The nanobody covered a surface of the Lon protease N-terminal domain built from strands, helices and neighbouring loops. Hydrophobic side chains lay on both strands and helices, and one helical stretch also carried several acidic residues.

Target sequence: LPAIAMRSNMVIFPNTVVPFYVGREISLMALEEAMEKTNQIVFVVNQKDPAVETPTEKDLYKVGTIVRIIQVGKLPDETFKVLVEGIARAKWIKNVGEKFFKFEIEILRTRYGKSKRLIALMRMVKEELHKYVQYSRKIPPETLMLLEDVDNPDVFADIAASLCPGNIEEKQQLLEIVHPANRLERILDILARET

Starting nanobody: QLQLVESGGGLVQPGGSLRLSCEASGFSISPLAVGWYRQAPGKQRELVAFIKRSGSTRYADSVKGRFTISRDNAKNTVYLQMNSLRPEDTAIYYCATVPTGAAADPRDNYYWGKGTPVTVSS

Folding the sequences together gives this model.
């Protein structure tokens, strides 16, 4: 898959729909490849150090997200606002691209049951997120309505991870946690610190 | 061009009805949640109705029982049926997409239409 290295303060999670910005020529080439050849599918992964202007694969985190491009909008400053839907967490295996990143990838999945612990974690995270959103004026309160009917723990945990506060390193850790119960536990720790 | 366009607004008498449409062009709404908002002069913008990608709906208390939000993904359109209109429903009505995660810039949480004015007056 074509791949985009992100420098932003944001990690894209599966099961979320979010915009991001593309301005670097290497990223635009990957975006164009996705639109023309990979059915609007691209792999996104964050740089370990956002100051690196010309990253190599060693400058990237290992785990990123396969996304589907919903729309692309050109901005006045020649950057592009790209709206994406997160599909699956994955790790890249090797770079097979030359002019831009093109990775062989492995999708990360795990099996889980709906244990009493997992159900309790979902409830606890929902409660703490309600408190956090009321405290933070940066998140629209109607965004929590998106969680009201979500029974799938993996989907719930991914939406919650996206809404959760934290620096890029903490958000990247959430993406790397494949089991939804463990992801929810970490989210609770982060939310408890911020409330 | 990628945009949301509202239509169907106008002048209506109290007790009347209007049907607003919000049509997306250049992208699909099917993976998105969509909300209708309104802003009266001198007031803050408020959520009126919200529809998830699943079709599940929510309404502001002030419009429950009078307004119905629906979506037609095949027509790439969201509708707001407004019945039993009152003078306090007078506002500019906007549709917006609602992201399912936090954007890096909080101002990017929505894609907005241009608005359609609704006036309820005798």
């Amino acid at each position: 898959l074509p791949a985009i290295a992100m420098r932003s303060n944001m990690v894209i999670f599966p099961n979320t729909v979010v915009p991001f910005y593309v301005g670097r020529e290497i990223s635009l080439m990957a975006l164009e490849e996705a639109m023309e050849k990979t059915n609007q599918i691209v792999f996104v992964v964050n740089q370990k150090d956002p100051a690196v202007e010309t990253p190599t694969e060693k400058d990237l985190y290992k785990v990123g997200t396969i996304v589907r491009i919903i729309q692309v909008g050109k901005l006045p400053d020649e950057t592009f606002k790209v709206l994406v839907e997160g599909i699956a967490r994955a790790k890249w295996i090797k770079n097979v691209g030359e002019k831009f990143f093109k990775f062989e990838i492995e999708i990360l999945r795990t099996r889980y049951g709906k244990s009493k612990r997992l159900i309790a974690l979902m409830r606890m995270v929902k409660e703490e997120l309600h408190k956090y959103v009321q405290y933070s004026r940066k998140i629209p309160p109607e965004t929590l309505m998106l969680l009201e009917d979500v029974d799938n723990p993996d989907v719930f945990a991914d939406i919650a991870a996206s809404l959760c506060p934290g620096n890029i390193e903490e958000k990247q850790q959430l993406l790397e946690i494949v089991h939804p119960a463990n992801r929810l536990e970490r989210i609770l720790d982060i939310l408890a610190r911020e409330t | 061009q990628l945009q949301l366009v509202e239509s169907g607004g106008g002048l209506v008498q109290p007790g009347g009805s209007l049907r607003l449409s919000c049509e997306a062009s250049g992208f699909s709404i099917s993976p998105l949640a969509v909300g209708w908002y309104r802003q009266a002069p001198g007031k803050q913008r408020e959520l009126v109705a919200f529809i998830k990608r699943s079709g599940s709906t929510r309404y502001a208390d002030s419009v429950k029982g009078r307004f119905t939000i629906s979506r037609d993904n095949a027509k790439n359109t969201v509708y707001l049926q407004m019945n039993s209109l009152r003078p306090e429903d007078t506002a500019i009505y906007y549709c917006a997409t609602v992201p399912t995660g936090a954007a890096a810039d909080p101002r990017d949480n929505y894609y907005w239409g241009k608005g359609t004015p609704v006036t309820v007056s005798s």

All structures and binding effects described here were computed, and none was measured. Numbering runs sequentially along each chain rather than by an antibody scheme. Substitutions were always in the binder, and each candidate was built on and compared with the best design so far, called the reference.

## Candidate 1: position 53

Arg53 to Lys, in CDR2, left predicted binding about the same. Both side chains formed a salt bridge with target Glu85, so either positive group apparently served. The starting design remained the reference.

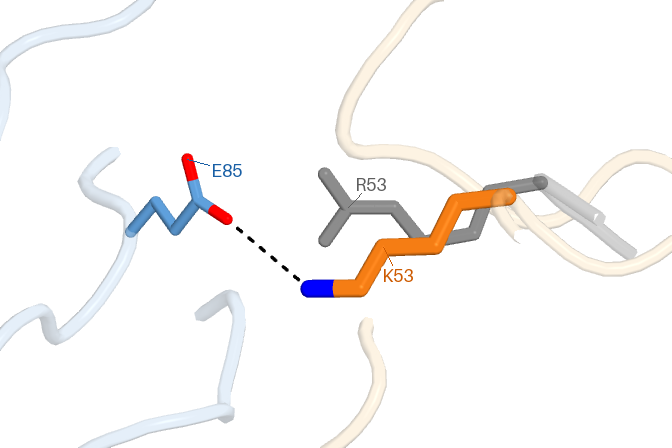
Arg53 to Lys beside target Glu85, with the old side chain in gray, the new one in orange and the target in blue. In every panel, a dashed line is a polar contact in that particular model; only those that persist from model to model count as bonds in the text.

## Candidate 2: position 98

Val98 to Arg, in CDR3, was also computed to be neutral and was not kept. Valine had only grazed target Glu142, whereas arginine lay against target Thr143 and hydrogen-bonded to it. Other contacts appeared too, but binder Lys52 lost its salt bridge to target Asp149, and binder Asn109 let go of target Lys138 and Pro140. Gains and losses may have cancelled.

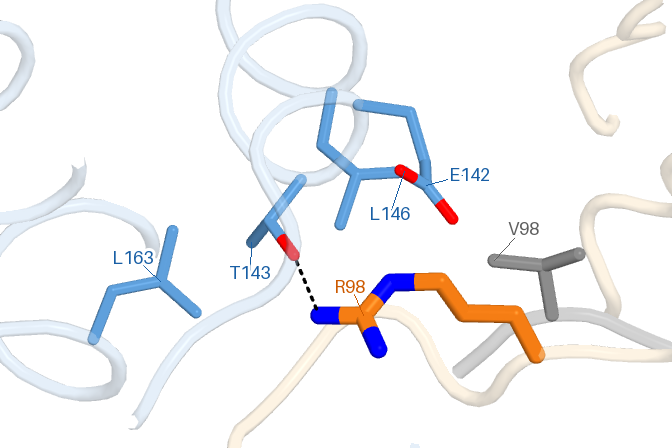
Val98 to Arg, with target Glu142, Thr143, Leu146 and Leu163.

## Candidate 3: positions 103 and 110

Ala103 to Tyr and Tyr110 to Asp, both in CDR3, were together expected to hurt and were dropped. Ala103 had rested on target Pro19, while Tyr110 had covered target Pro140 and hydrogen-bonded to Glu142. The candidate could not be placed reliably, so crowding at 103 and repulsion between the new aspartate and target Glu142 were only plausible guesses.

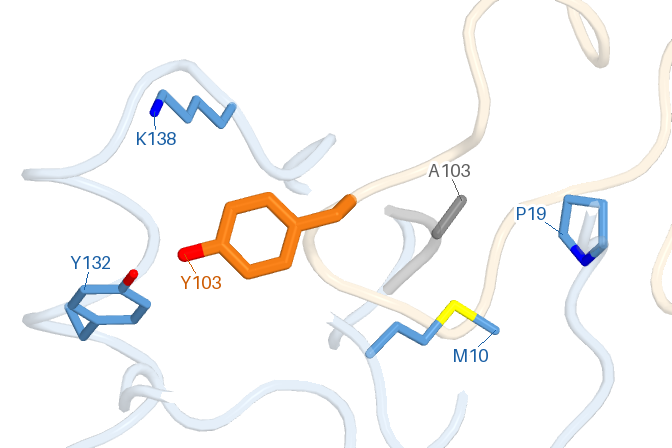
Ala103 to Tyr laid onto the reference pose, with target Met10, Pro19, Tyr132 and Lys138.

## Candidate 4: positions 58 and 100

With Arg58 to Lys in CDR2 and Thr100 to Tyr in CDR3, the nanobody was predicted to bind better and became the reference. Lysine preserved the packing on target Met145 and the salt bridge to Glu148. Tyrosine kept the main-chain hydrogen bond to target Val17 and the contact with Leu146, but traded threonine's additional hydrogen bond for packing against Val17. Binder Arg53 lost its bridge to target Glu85. Covering hydrophobic surface with a ring seemed the likelier source of the gain, though neither substitution was tested alone.

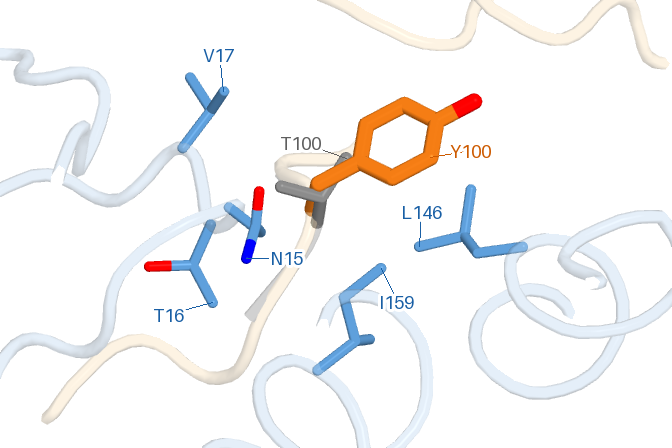
Thr100 to Tyr among target Asn15, Thr16, Val17, Leu146 and Ile159.

## Candidate 5: position 26

The calculation favored Gly26 to Thr in CDR1, and it was carried forward. The glycine backbone had hydrogen-bonded to target Gln71, which threonine merely brushed, and binder Lys52 stopped packing against target Met145. These contacts did not explain the improvement.

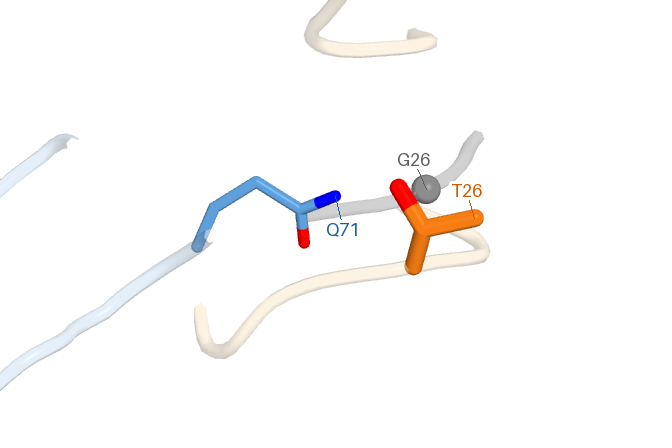
Gly26 to Thr next to target Gln71.

## Candidate 6: positions 28, 58 and 104

Ser28 to Asn, Lys58 to Asn and Ala104 to Leu, one in each CDR, were jointly expected to help and gave the next reference. Residue 28 stayed at the fringe of target Ile70. Asn58 still lay on target Met145 and replaced the salt bridge to Glu148 with a hydrogen bond, while residue 104 shifted from target Met10 to Asn9.

Binder Lys52 switched its salt bridge from target Asp149 to Glu148, and binder Ser54 and Leu2 gained hydrogen bonds to target Asp149 and Gln71, respectively. A neutral residue at 58 may have let CDR2 share out the acidic partners better, but its effect was not isolated.

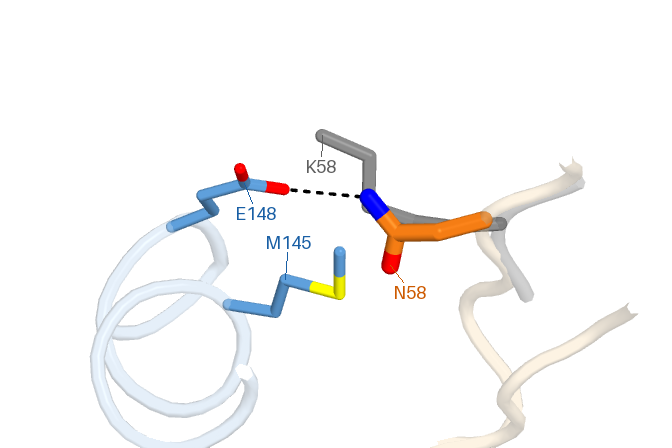
Lys58 to Asn, with target Met145 and Glu148.

## Candidate 7: positions 34, 52 and 100

Combining Val34 to Met, Lys52 to Ile and Tyr100 to Thr gave worse predicted binding, so the reference stood. Residue 34, in CDR1, made no lasting target contact in either form. Isoleucine could not reproduce lysine's hydrogen bond to the target Met145 backbone or its bridge to Glu148, and binder Ser54 and Asn58 lost their hydrogen bonds too. Thr100 kept the main-chain bond but no longer packed against target Val17 or Leu146. Either site could have accounted for the decline.

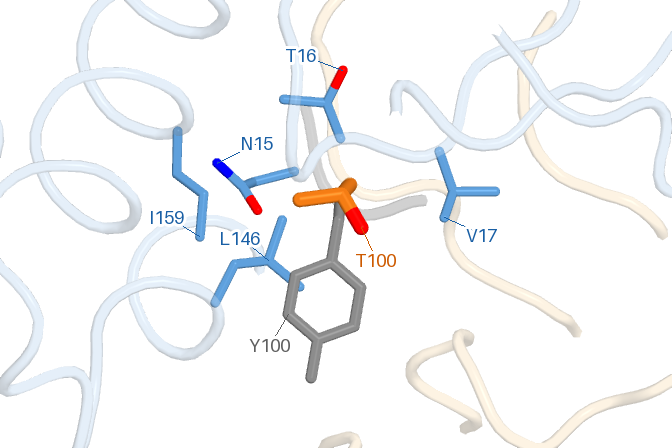
Tyr100 to Thr, with target Asn15, Thr16, Val17, Leu146 and Ile159.

## Candidate 8: positions 52 and 58

Lys52 to Ile with Asn58 to Lys was disfavored by the calculation and set aside. Both new CDR2 side chains leaned on target Met145, but neither engaged Glu148, and binder Ser54 lost its hydrogen bond to target Asp149. Hydrophobic contact was probably a poor replacement for the polar network on this acidic stretch.

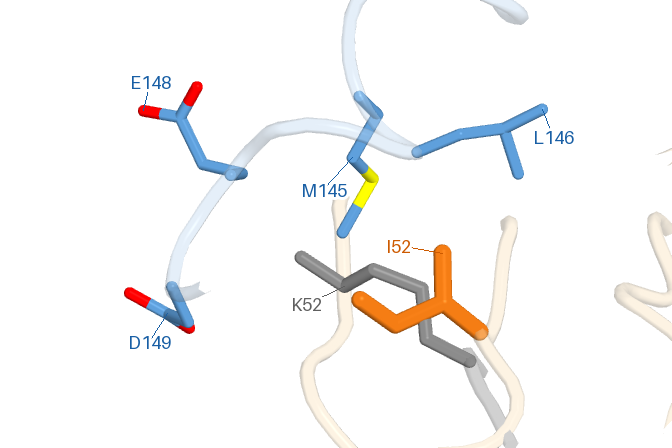
Lys52 to Ile, with target Met145, Leu146, Glu148 and Asp149.

## Candidate 9: positions 53 and 58

The candidate carrying Arg53 to Lys and Asn58 to Lys was predicted to bind worse and was not kept. Lys53 exchanged arginine's hydrogen bond to the target Asn15 backbone for a salt bridge to Glu85, and Lys58 bridged to target Glu148. Meanwhile binder Pro31, Lys52 and Ser56 lost packing against target Glu85, Leu146 and Asp149, respectively. Added charge pairs, which often contribute little at a surface, apparently failed to make up for this.

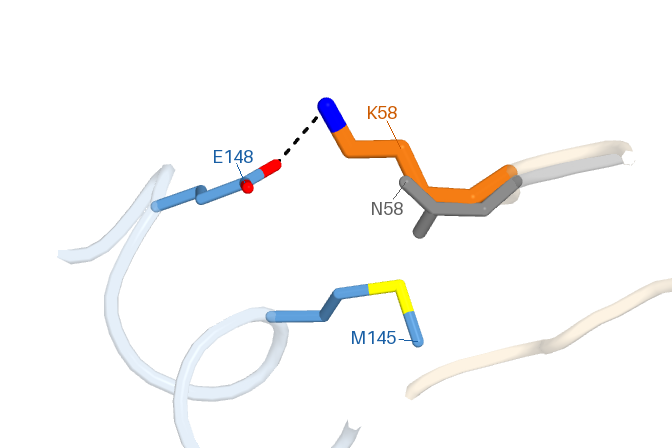
Asn58 to Lys beside target Met145 and Glu148.

## Candidate 10: position 104

Leu104 to Lys made little difference to predicted binding, and leucine stayed. Leucine had sat against target Asn9, while lysine only skimmed the target loop from Ser8 to Met10. This CDR3 position appeared tolerant.

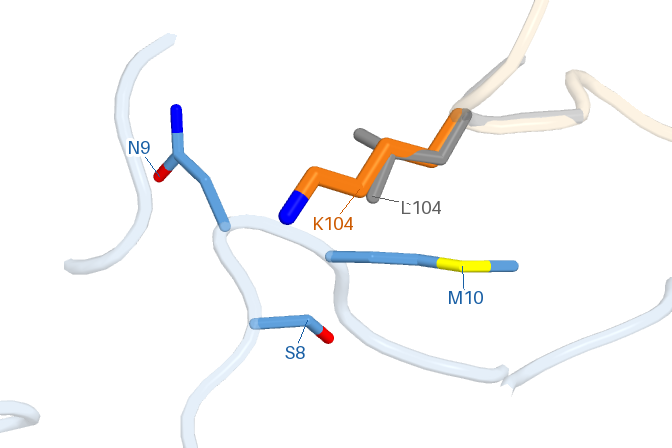
Leu104 to Lys near target Ser8, Asn9 and Met10.

## Candidate 11: positions 32, 100 and 104

Leu32 to Val, Tyr100 to Thr and Leu104 to Ala were together expected to hurt greatly and were discarded. Leu32, in CDR1, and Tyr100 had both pressed on target Val17. The shorter valine scarcely reached it, and threonine hydrogen-bonded to its backbone while giving up packing on target Thr16, Val17 and Ile159. Ala104 returned to target Met10. Withdrawing both large side chains from target Val17 was a likely cause.

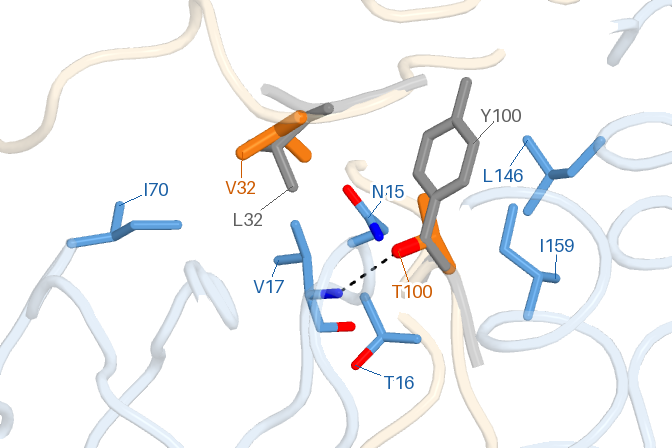
Tyr100 to Thr and Leu32 to Val, with target Thr16, Val17, Ile70, Leu146 and Ile159.

## Candidate 12: positions 32, 53 and 100

Leu32 to Val, Arg53 to Lys and Tyr100 to Thr were strongly disfavored by the calculation, leaving the reference unchanged. Packing on target Val17 was lost again, and residue 53 moved from target Asn15 to Glu85. A second large drop with a different third substitution pointed to the shared pair at 32 and 100, without separating their effects.

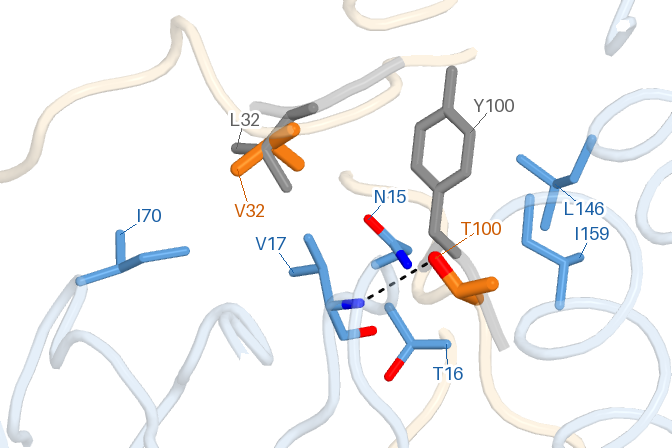
Leu32 to Val and Tyr100 to Thr among target Asn15, Val17, Ile70, Leu146 and Ile159.

## Candidate 13: positions 26, 53 and 58

Thr26 to Gly, Arg53 to Lys and Asn58 to Lys worsened predicted binding and were not adopted. In this reference Thr26 hydrogen-bonded to target Gln71, which glycine hardly met. Residue 53 lost its bond to the target Asn15 backbone and only approached Glu85. Lys58 bridged to target Glu148 as binder Lys52 lost that bridge, suggesting that here one pairing simply replaced another.

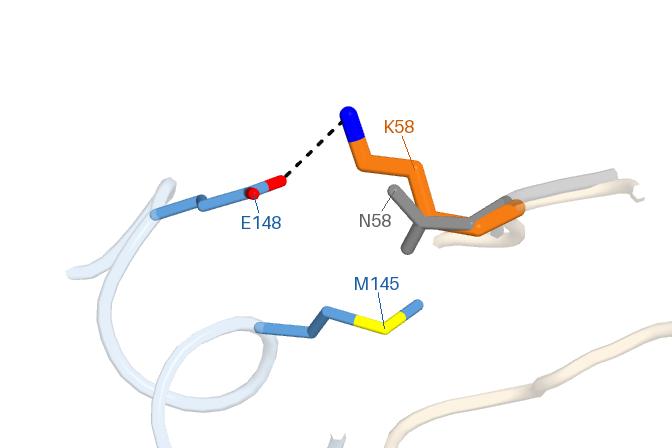
Asn58 to Lys, with target Met145 and Glu148.

## Candidate 14: positions 53, 56 and 99

With Arg53 to Leu and Ser56 to Thr in CDR2, plus Pro99 to Glu in CDR3, the nanobody was predicted to bind far worse, and the reference held. Leu53 had no stable target partner. Thr56 kept the hydrogen bond to target Asp149 but not the packing, and binder Ser54 lost its bond there. Glu99 lay against target Val17, which proline had only grazed. Placing a charge on hydrophobic surface and removing proline's restraint on the loop may both have added to the CDR2 losses.

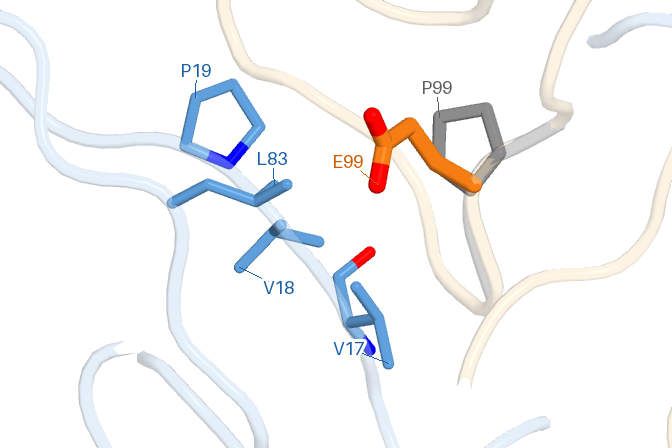
Pro99 to Glu, with target Val17, Val18, Pro19 and Leu83.

## Candidate 15: positions 53, 56 and 101

Arg53 to Pro, Ser56 to Leu and Gly101 to Ala were expected to hurt severely and were rejected. Pro53 lost touch with the target, Leu56 met target Asp149 without a hydrogen bond, and binder Lys52 and Ser54 lost their polar links to target Glu148 and Asp149, respectively. In CDR3, Ala101 settled against target Ser162, where glycine had made only light contact. The thinner CDR2 network could explain the result, although strain from replacing glycine was also possible.

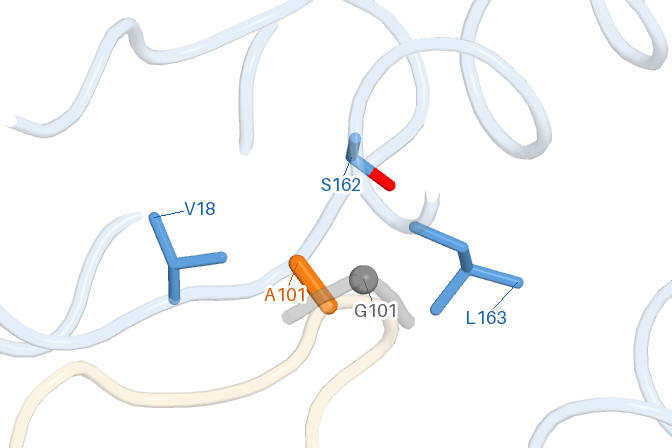
Gly101 to Ala, with target Val18, Ser162 and Leu163.

## The resulting design

Candidate 6 was the best overall and was predicted to bind far better than the start, with moderate confidence in its modelled interface. It carried Gly26 to Thr, Ser28 to Asn, Arg58 to Asn, Thr100 to Tyr and Ala104 to Leu.

Final nanobody: QLQLVESGGGLVQPGGSLRLSCEASTFNISPLAVGWYRQAPGKQRELVAFIKRSGSTNYADSVKGRFTISRDNAKNTVYLQMNSLRPEDTAIYYCATVPYGAALDPRDNYYWGKGTPVTVSS

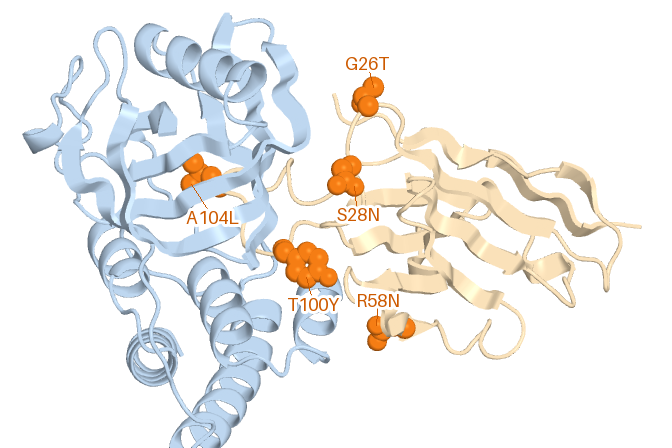
The final complex, with the target in pale blue, the binder in pale orange and side chains that differ from the start as orange spheres.

## What this target wants

The predictions favored large hydrophobic or aromatic side chains around target Val17, supplied by binder Leu32 and Tyr100, with a main-chain hydrogen bond from residue 100. Opposite target Glu148 and Asp149 they favored a polar CDR2, with Lys52 supported by neutral Ser54, Ser56 and Asn58. Binder Arg53 reached the target Asn15 backbone, and threonine was preferred to glycine at 26. Binder Phe50 and Tyr110 on the helical face, and Asp108 against target Tyr21 and Lys81, also carried the modelled interface, though none was varied alone.

Designs were disfavored when they shrank residues 32 and 100, put nonpolar side chains at 52, 53 or 56, restored lysine at 58, or paired Tyr103 with Asp110, as were those carrying Glu99 or Ala101. Each of these warnings came from combined substitutions. Overall, the predictions favored preserving close packing and the CDR2 hydrogen bonds over adding salt bridges.